Engineer: The target is a Roadblock/LAMTOR2 domain-containing protein from the Asgard group: MDYSVEREKKRVAAMFDPSFEELQGKLRQIMEEASALAAGIRAWMLLSKEGLPISSAVPQGLEEAEIAAMAASILGVADLAAERMDQGILEEILMTNEKGLMIMKSAGEKAILVLAASKGMKTGLLVYAANTAAEKIAPLL

The starting design is a 66-residue minibinder: MISKETLEAFEEIAQALANGSVDPITRMMARNYIRQYRRAQEEGNKFEVQTLFRALARLIEREAKQ

Structure prediction before any mutation:
Amino acid sequence: MDYSVEREKKRVAAMFDPSFEELQGKLRQIMEEASALAAGIRAWMLLSKEGLPISSAVPQGLEEAEIAAMAASILGVADLAAERMDQGILEEILMTNEKGLMIMKSAGEKAILVLAASKGMKTGLLVYAANTAAEKIAPLL
Amino acid sequence: MISKETLEAFEEIAQALANGSVDPITRMMARNYIRQYRRAQEEGNKFEVQTLFRALARLIEREAKQ
Repeated sequence: MDYSVEREKKRVAAMFDPSFEELQGKLRQIMEEASALAAGIRAWMLLSKEGLPISSAVPQGLEEAEIAAMAASILGVADLAAERMDQGILEEILMTNEKGLMIMKSAGEKAILVLAASKGMKTGLLVYAANTAAEKIAPLL
Repeated sequence: MISKETLEAFEEIAQALANGSVDPITRMMARNYIRQYRRAQEEGNKFEVQTLFRALARLIEREAKQ
């Protein structure tokens, strides 16, 4: 029922710690700065290492929760592969795709940052933007 | 601080979605959130609990659009 749903929305909204809402603002500001540095960034997501979205800006039609779960799985398997191949600690995953670039990397021990960029963005710029953002995000968590 | 009342409210709301006449994916996600919530509480992971509050809020918003 519409009334029940609206009441439940208000109940959940009251659950948030004010510091968590402040965190959301800081995360968006960091990613606005990253987007200004690397104008080809089209989407970003920060997720817990358990695969839950913390904050994001993704195009309409994309399911935030599904993307977060996929990213967490990819990073976990890649980390295992790096260990098995005696390559040390995984630093980042760079995916070169037909229509764009993606980068996934840890932001501290608690979170994973995912960026998606347009085709034609220089890989080095995307890596630099991701590293800079992850360094700013990590101490906030 | 997360009160006992707030923690109980989360499970009540998530269970209503998990048992409700909603999209099958929504029902599955609500069930998964309950499991993750209980685990986060057992581990004292307050950050993950806040993340689950956000996830539940967004799940409710999706259902409200229908």

How does it sit on the target?

Analyst: It has three helices, and the predictions cannot place it on the target with confidence. Every structure here, and every verdict on whether binding rises, falls or holds, is computed rather than measured.

Engineer: The start is our baseline. Any binding penalty from Q36M+I60E, in binder helices 2 and 3?

Analyst: Yes, a predicted penalty. The design trades an amide for a hydrophobic side chain and a hydrophobic one for an acid, but without a reliable pose, contacts cannot explain the loss.

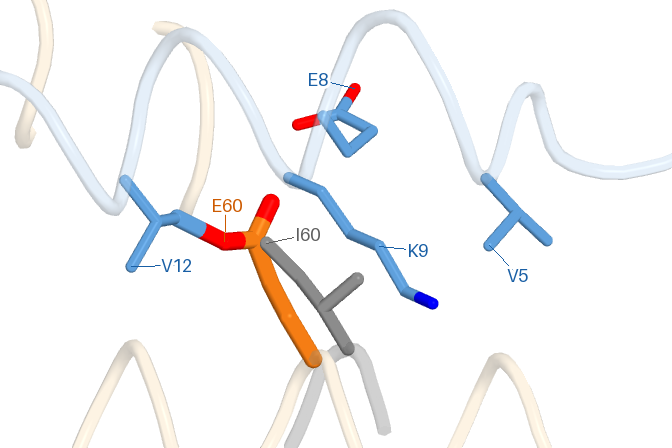
I60E near target Val5, Glu8, Lys9 and Val12, with the old side chain gray, the new one orange and target residues blue. Only one of the repeated predictions is pictured each time, with dashes for its possible hydrogen bonds; some don't hold up in repeat predictions, and the text doesn't count them.

Engineer: Does L52F+R54M, both in helix 3, improve binding?

Analyst: No, predicted binding gets worse. This adds an aromatic ring and removes a positive charge, and the binder's placement stays uncertain.

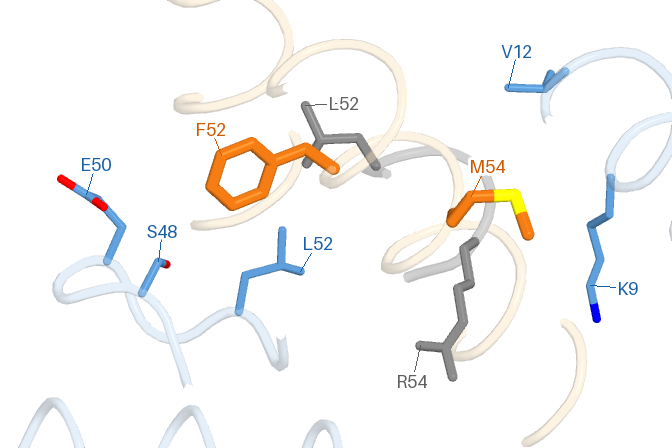
L52F+R54M with target Lys9, Val12, Glu50 and Leu52, the old binder laid onto the new pose.

Engineer: True or false: R54L alone changes binding very little.

Analyst: True, as modelled. With no settled interface, though, swapping charge for a hydrophobic side chain says little about what the position needs.

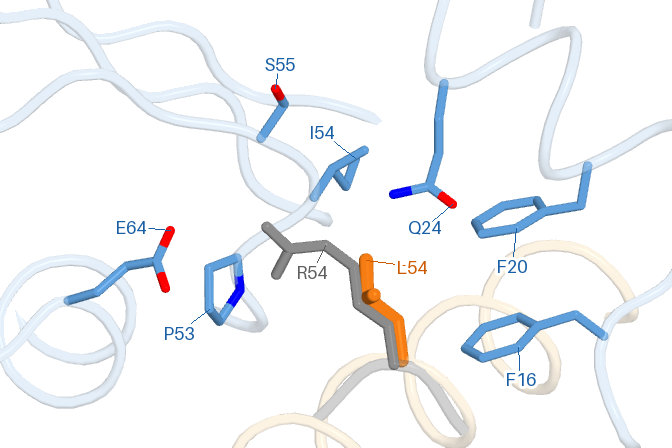
R54L with target Phe16, Phe20, Ile54 and Glu64.

Engineer: Any penalty from Q36L+F53Y, in helices 2 and 3?

Analyst: None predicted, and no bonus either. Leucine replaces a polar amide and the ring gains a hydroxyl, yet no clear pose emerges.

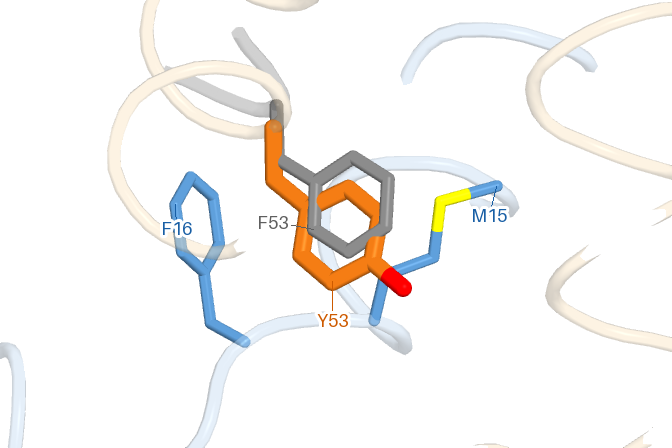
F53Y beside target Met15 and Phe16.

Engineer: Does I60Y, a bulkier aromatic on helix 3, improve binding?

Analyst: No, computed binding weakens. There are no dependable contacts to show why.

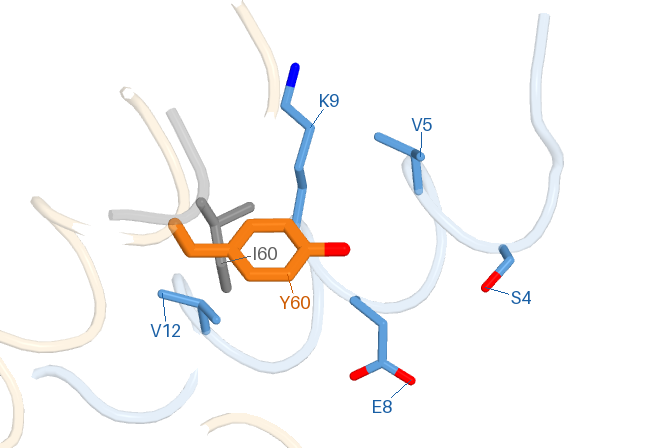
I60Y near target Val5, Glu8, Lys9 and Val12.

Engineer: True or false: F47Y, early in helix 3, makes little difference.

Analyst: False; predicted binding deteriorates. Only a hydroxyl is added, but the pose is too uncertain to say what it meets.

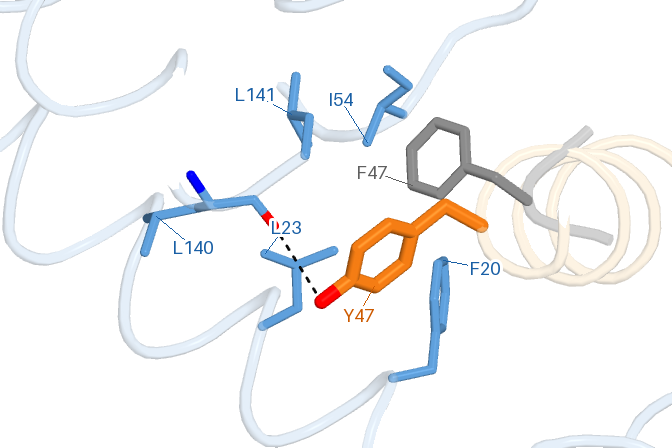
F47Y with target Phe20, Leu23, Ile54 and Leu141.

Engineer: Any penalty from F47L+R54A, which shrinks two helix 3 side chains?

Analyst: None expected, and no gain. The binder still lacks a defined seat.

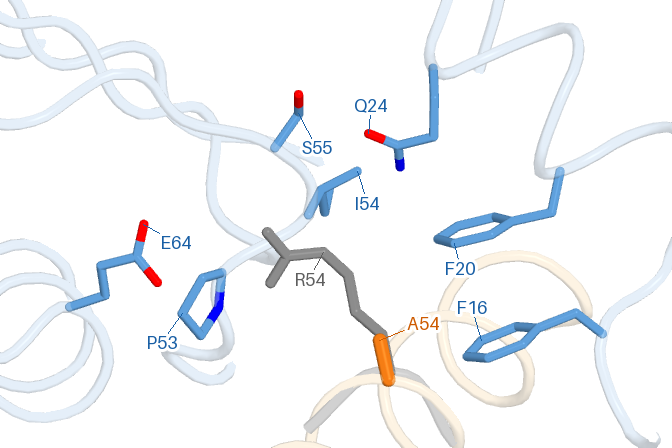
R54A with target Phe16, Phe20, Ile54 and Glu64.

Engineer: Does E48Q+T51A+A57E improve binding?

Analyst: No, it is predicted to bind worse. An acid moves along helix 3 and a threonine is trimmed, with placement still unresolved. The start remains the baseline.

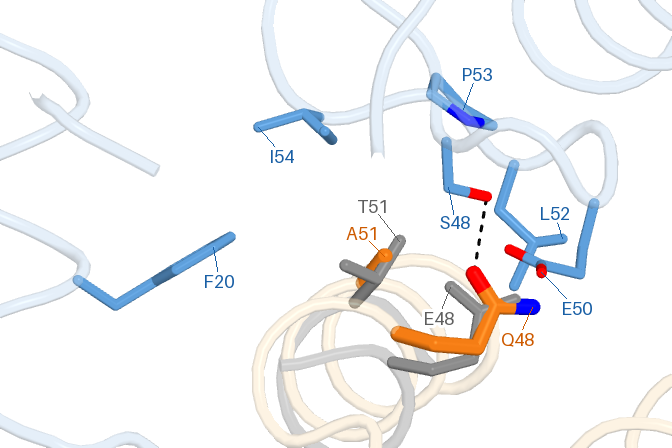
E48Q+T51A near target Ser48, Glu50, Leu52 and Ile54.

Engineer: True or false: pairing the helix 3 mutations F47L+F53Y changes little.

Analyst: False; predicted binding improves greatly, and this becomes the baseline. A definite pose appears. Binder Leu47 nestles against target Ile54, Lys110 and Leu141, while binder Tyr53 lies against target Met15 and Phe16. A branched aliphatic chain and an aromatic ring plausibly suit these largely hydrophobic patches. Neither mutation helps with its earlier partner and neither appears alone, so the credit belongs to the pair.

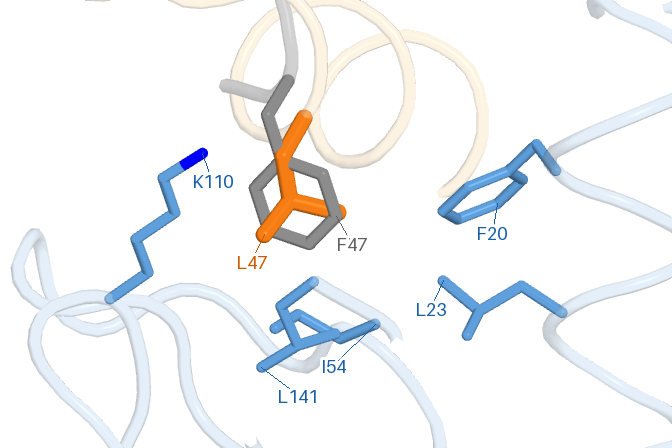
F47L with target Phe20, Ile54, Lys110 and Leu141.

Engineer: Binder Ala16, in helix 1, has no lasting target contact. Any penalty from A16R?

Analyst: None; it's a predicted bonus, and it joins the baseline. The arginine rests against Glu8 on a target helix and forms a salt bridge with it. Its length and charge probably recruit an acid that alanine cannot reach.

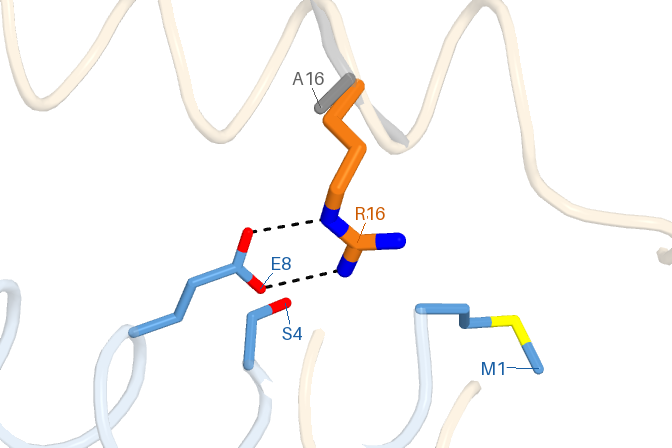
A16R near target Met1, Ser4 and Glu8.

Engineer: Does R54L+A55N+R62Y improve binding? What do those helix 3 residues touch beforehand?

Analyst: Binder Arg54 lies against target Phe16, Phe20 and Ile54, hydrogen-bonds to the backbone of Pro53 and Ile54, and pairs with Glu64. Binder Ala55 has no regular partner, and Arg62 pairs with target Glu63. With the mutations, predicted binding is worse.

The leucine keeps the hydrophobic contacts, the asparagine bonds to the target Pro53 backbone, and binder Tyr62, Ile25 and Met29 meet target Leu62. These gains apparently cannot repay the lost salt bridges and arginine hydrogen bonds.

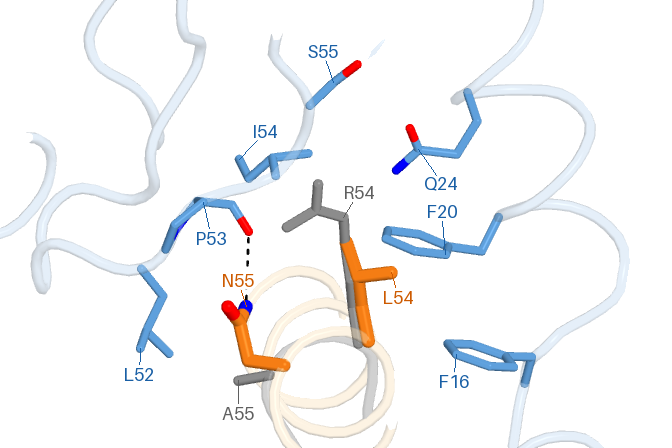
R54L+A55N with target Phe16, Phe20, Pro53 and Ile54.

Engineer: True or false: R54E, reversing that same arginine's charge, matters little.

Analyst: False; modelled binding deteriorates sharply. The glutamate keeps only target Phe16. Nearby, target Lys9 gains a salt bridge with binder Glu61 but loses binder Ile60. The likely problem is that a carboxylate can neither donate hydrogen bonds to backbone carbonyls nor pair with target Glu64.

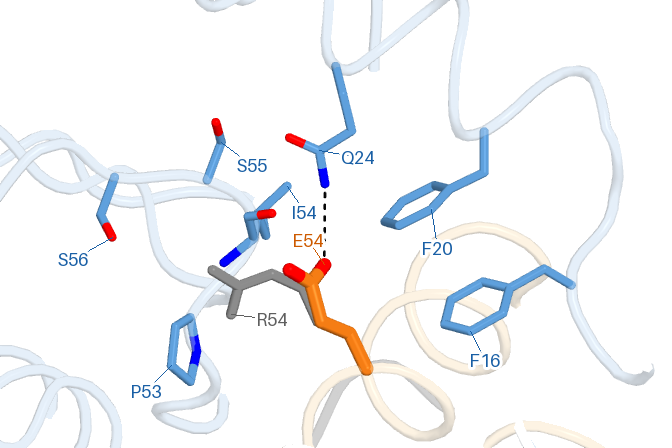
R54E with target Phe16, Phe20, Pro53 and Ile54.

Engineer: Any penalty from R16L+L52M+Y53R? Binder Arg16 pairs with target Glu8, binder Leu52 touches the target's own Leu52, and binder Tyr53 covers target Met15 and Phe16.

Analyst: Yes, a large predicted penalty, and the pose becomes unreliable. Losing both a salt bridge and aromatic packing could explain it, though no single mutation can be blamed.

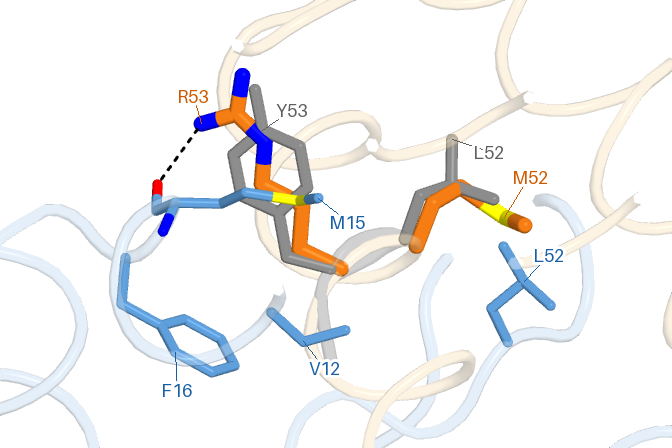
L52M+Y53R with target Val12, Met15, Phe16 and Leu52.

Engineer: Does E12M+E48R improve binding? Binder Glu12, in helix 1, pairs with target Arg11. Binder Glu48, in helix 3, hydrogen-bonds to target Ser48 but presses against the like-charged Glu50.

Analyst: No, predicted binding is far worse, and the binder loses its clear placement. Arginine looks complementary to target Glu50, so the lost Arg11 bridge is a suspect, but the two effects cannot be separated.

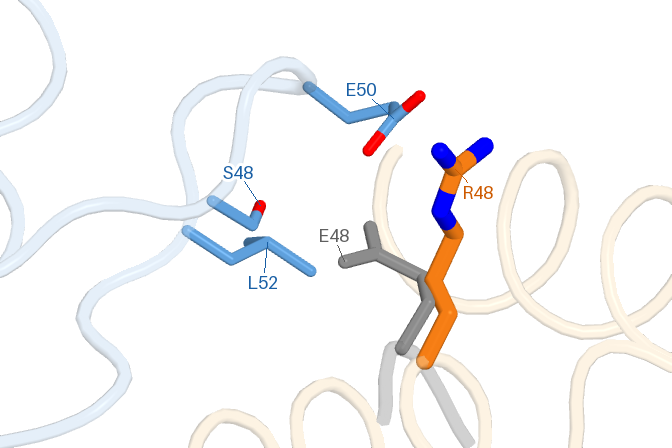
E48R near target Ser48, Glu50 and Leu52, the variant laid onto the earlier design's pose.

Engineer: True or false: I25E+E48L+K65R changes little. It replaces that same Glu48, plus binder Ile25 in helix 2 and Lys65 in helix 3, neither steadily touching the target.

Analyst: False; computed binding improves, and all three enter the baseline. Binder Leu48 gives up the hydrogen bond but contacts target Glu50 without repelling it. Binder Arg65 forms a salt bridge with target Glu63, while Glu25 stays unengaged. Relieved repulsion, the new bridge or both may be responsible.

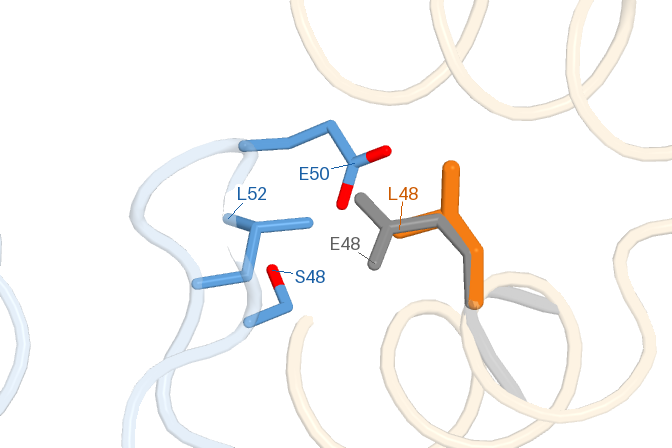
E48L beside target Ser48, Glu50 and Leu52.

Engineer: Any penalty from N32R+A57V? Binder Asn32, in helix 2, has no stable partner, and Ala57, in helix 3, just grazes target Val12.

Analyst: Yes, the predictions show one. The arginine finds no partner either. The valine meets target Val12 and Phe16, and binder Glu61 pairs with target Lys9, but binder Leu47 loses target Ile54. The extra bulk may shift the helix off its seat.

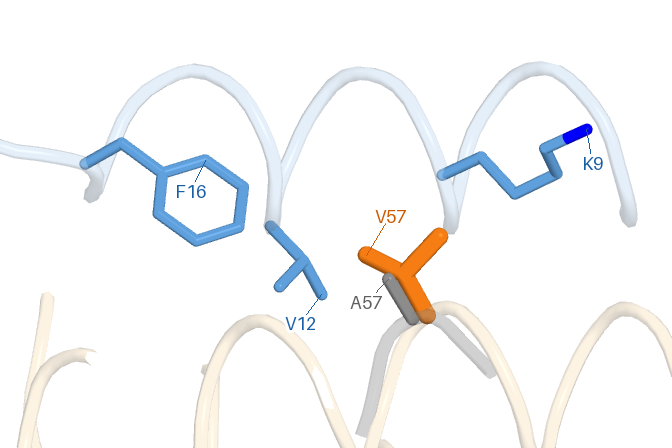
A57V with target Lys9, Val12 and Phe16.

Engineer: Does A9D+R16K+I60N improve binding? Binder Ala9, in helix 1, brushes target Arg11 and Met15, while binder Arg16 and Ile60 both contact target Glu8.

Analyst: No, expected binding falls steeply. None of the new residues holds a contact, and binder Ile13, Leu47 and Gln50 lose target Glu8, Ile54 and Phe16, respectively. Lysine keeps the charge but not the bridge here. Its shorter reach and the added polarity at the other sites may together loosen the interface.

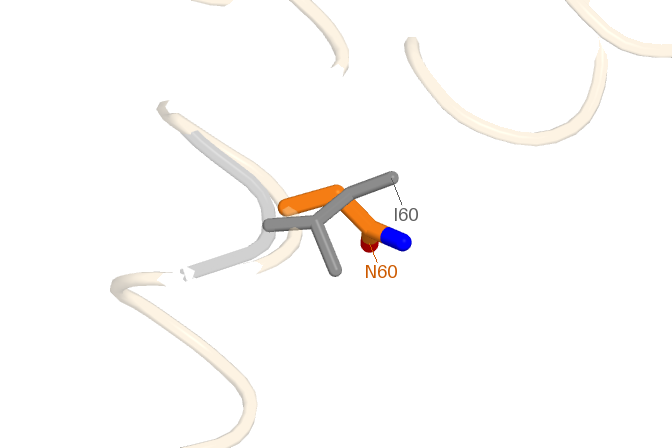
I60N, the old binder laid onto the new pose, with no target residue close enough to draw.

Engineer: True or false: A9L, enlarging that same alanine, has little effect.

Analyst: False; predicted binding deteriorates. The leucine settles against target Arg11 and Met15, but binder Ile13 loses its contact with that arginine. The larger side chain seems to gain packing at a neighbour's expense.

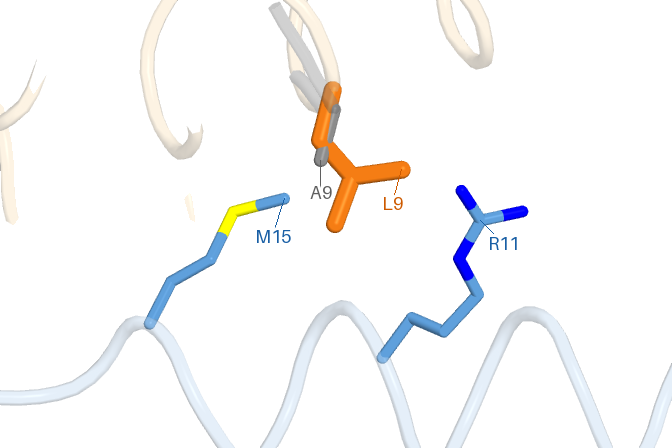
A9L beside target Arg11 and Met15.

Engineer: Binder Met29, in helix 2, only skims target Ala65. Any penalty from M29R?

Analyst: None predicted, and no bonus, so the baseline stands. The arginine forms a salt bridge with target Glu63, perhaps adding little because binder Arg65 already pairs with that acid.

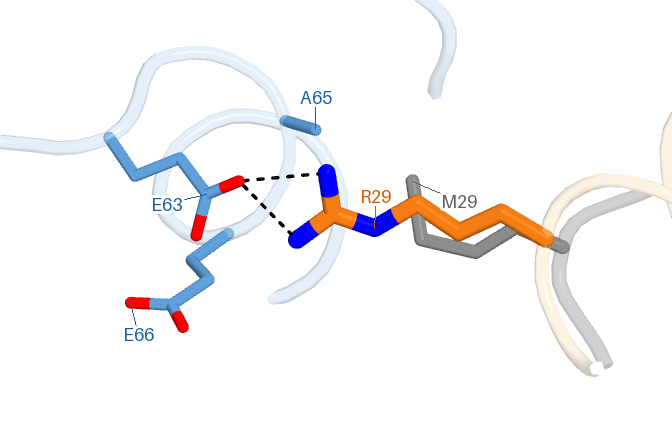
M29R near target Glu63, Ala65 and Glu66.

Engineer: Which design comes out best overall?

Analyst: The one carrying A16R+I25E+F47L+E48L+F53Y+K65R. It has a confident modelled interface and is predicted to bind far better than the start. Its sequence is: MISKETLEAFEEIAQRLANGSVDPETRMMARNYIRQYRRAQEEGNKLLVQTLYRALARLIEREARQ

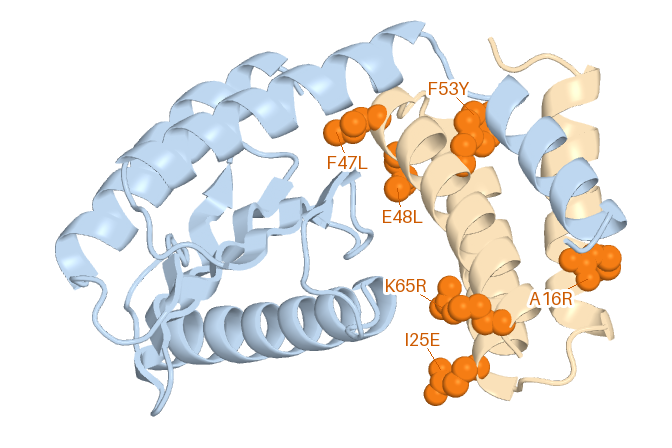
The final complex, target pale blue and binder pale orange, with side chains that differ from the start as orange spheres.

Engineer: So what does this target want from a binder?

Analyst: The predictions favor a helix laid across the target's hydrophobic Met15, Phe16, Phe20, Leu52 and Ile54. Binder helix 3 does this with leucine at 47 and tyrosine at 53 together, supported by Gln50, Thr51 and Leu52. Arginine suits position 54, where its long chain packs on that surface and its charged tip engages the target backbone and Glu64.

Around that core, they favor complementary charges: binder Arg16 with target Glu8, Glu12 with target Arg11, Arg58 with target Glu64, and Arg65 with target Glu63. An uncharged leucine at binder position 48 appears to suit the spot facing target Glu50.

They disfavor an acid at binder position 54, leucine's bulk at 9 and possibly extra bulk at 57. Every design replacing binder Ile60 also fares worse. An added contact is not enough in itself, particularly when it displaces existing packing or duplicates a salt bridge.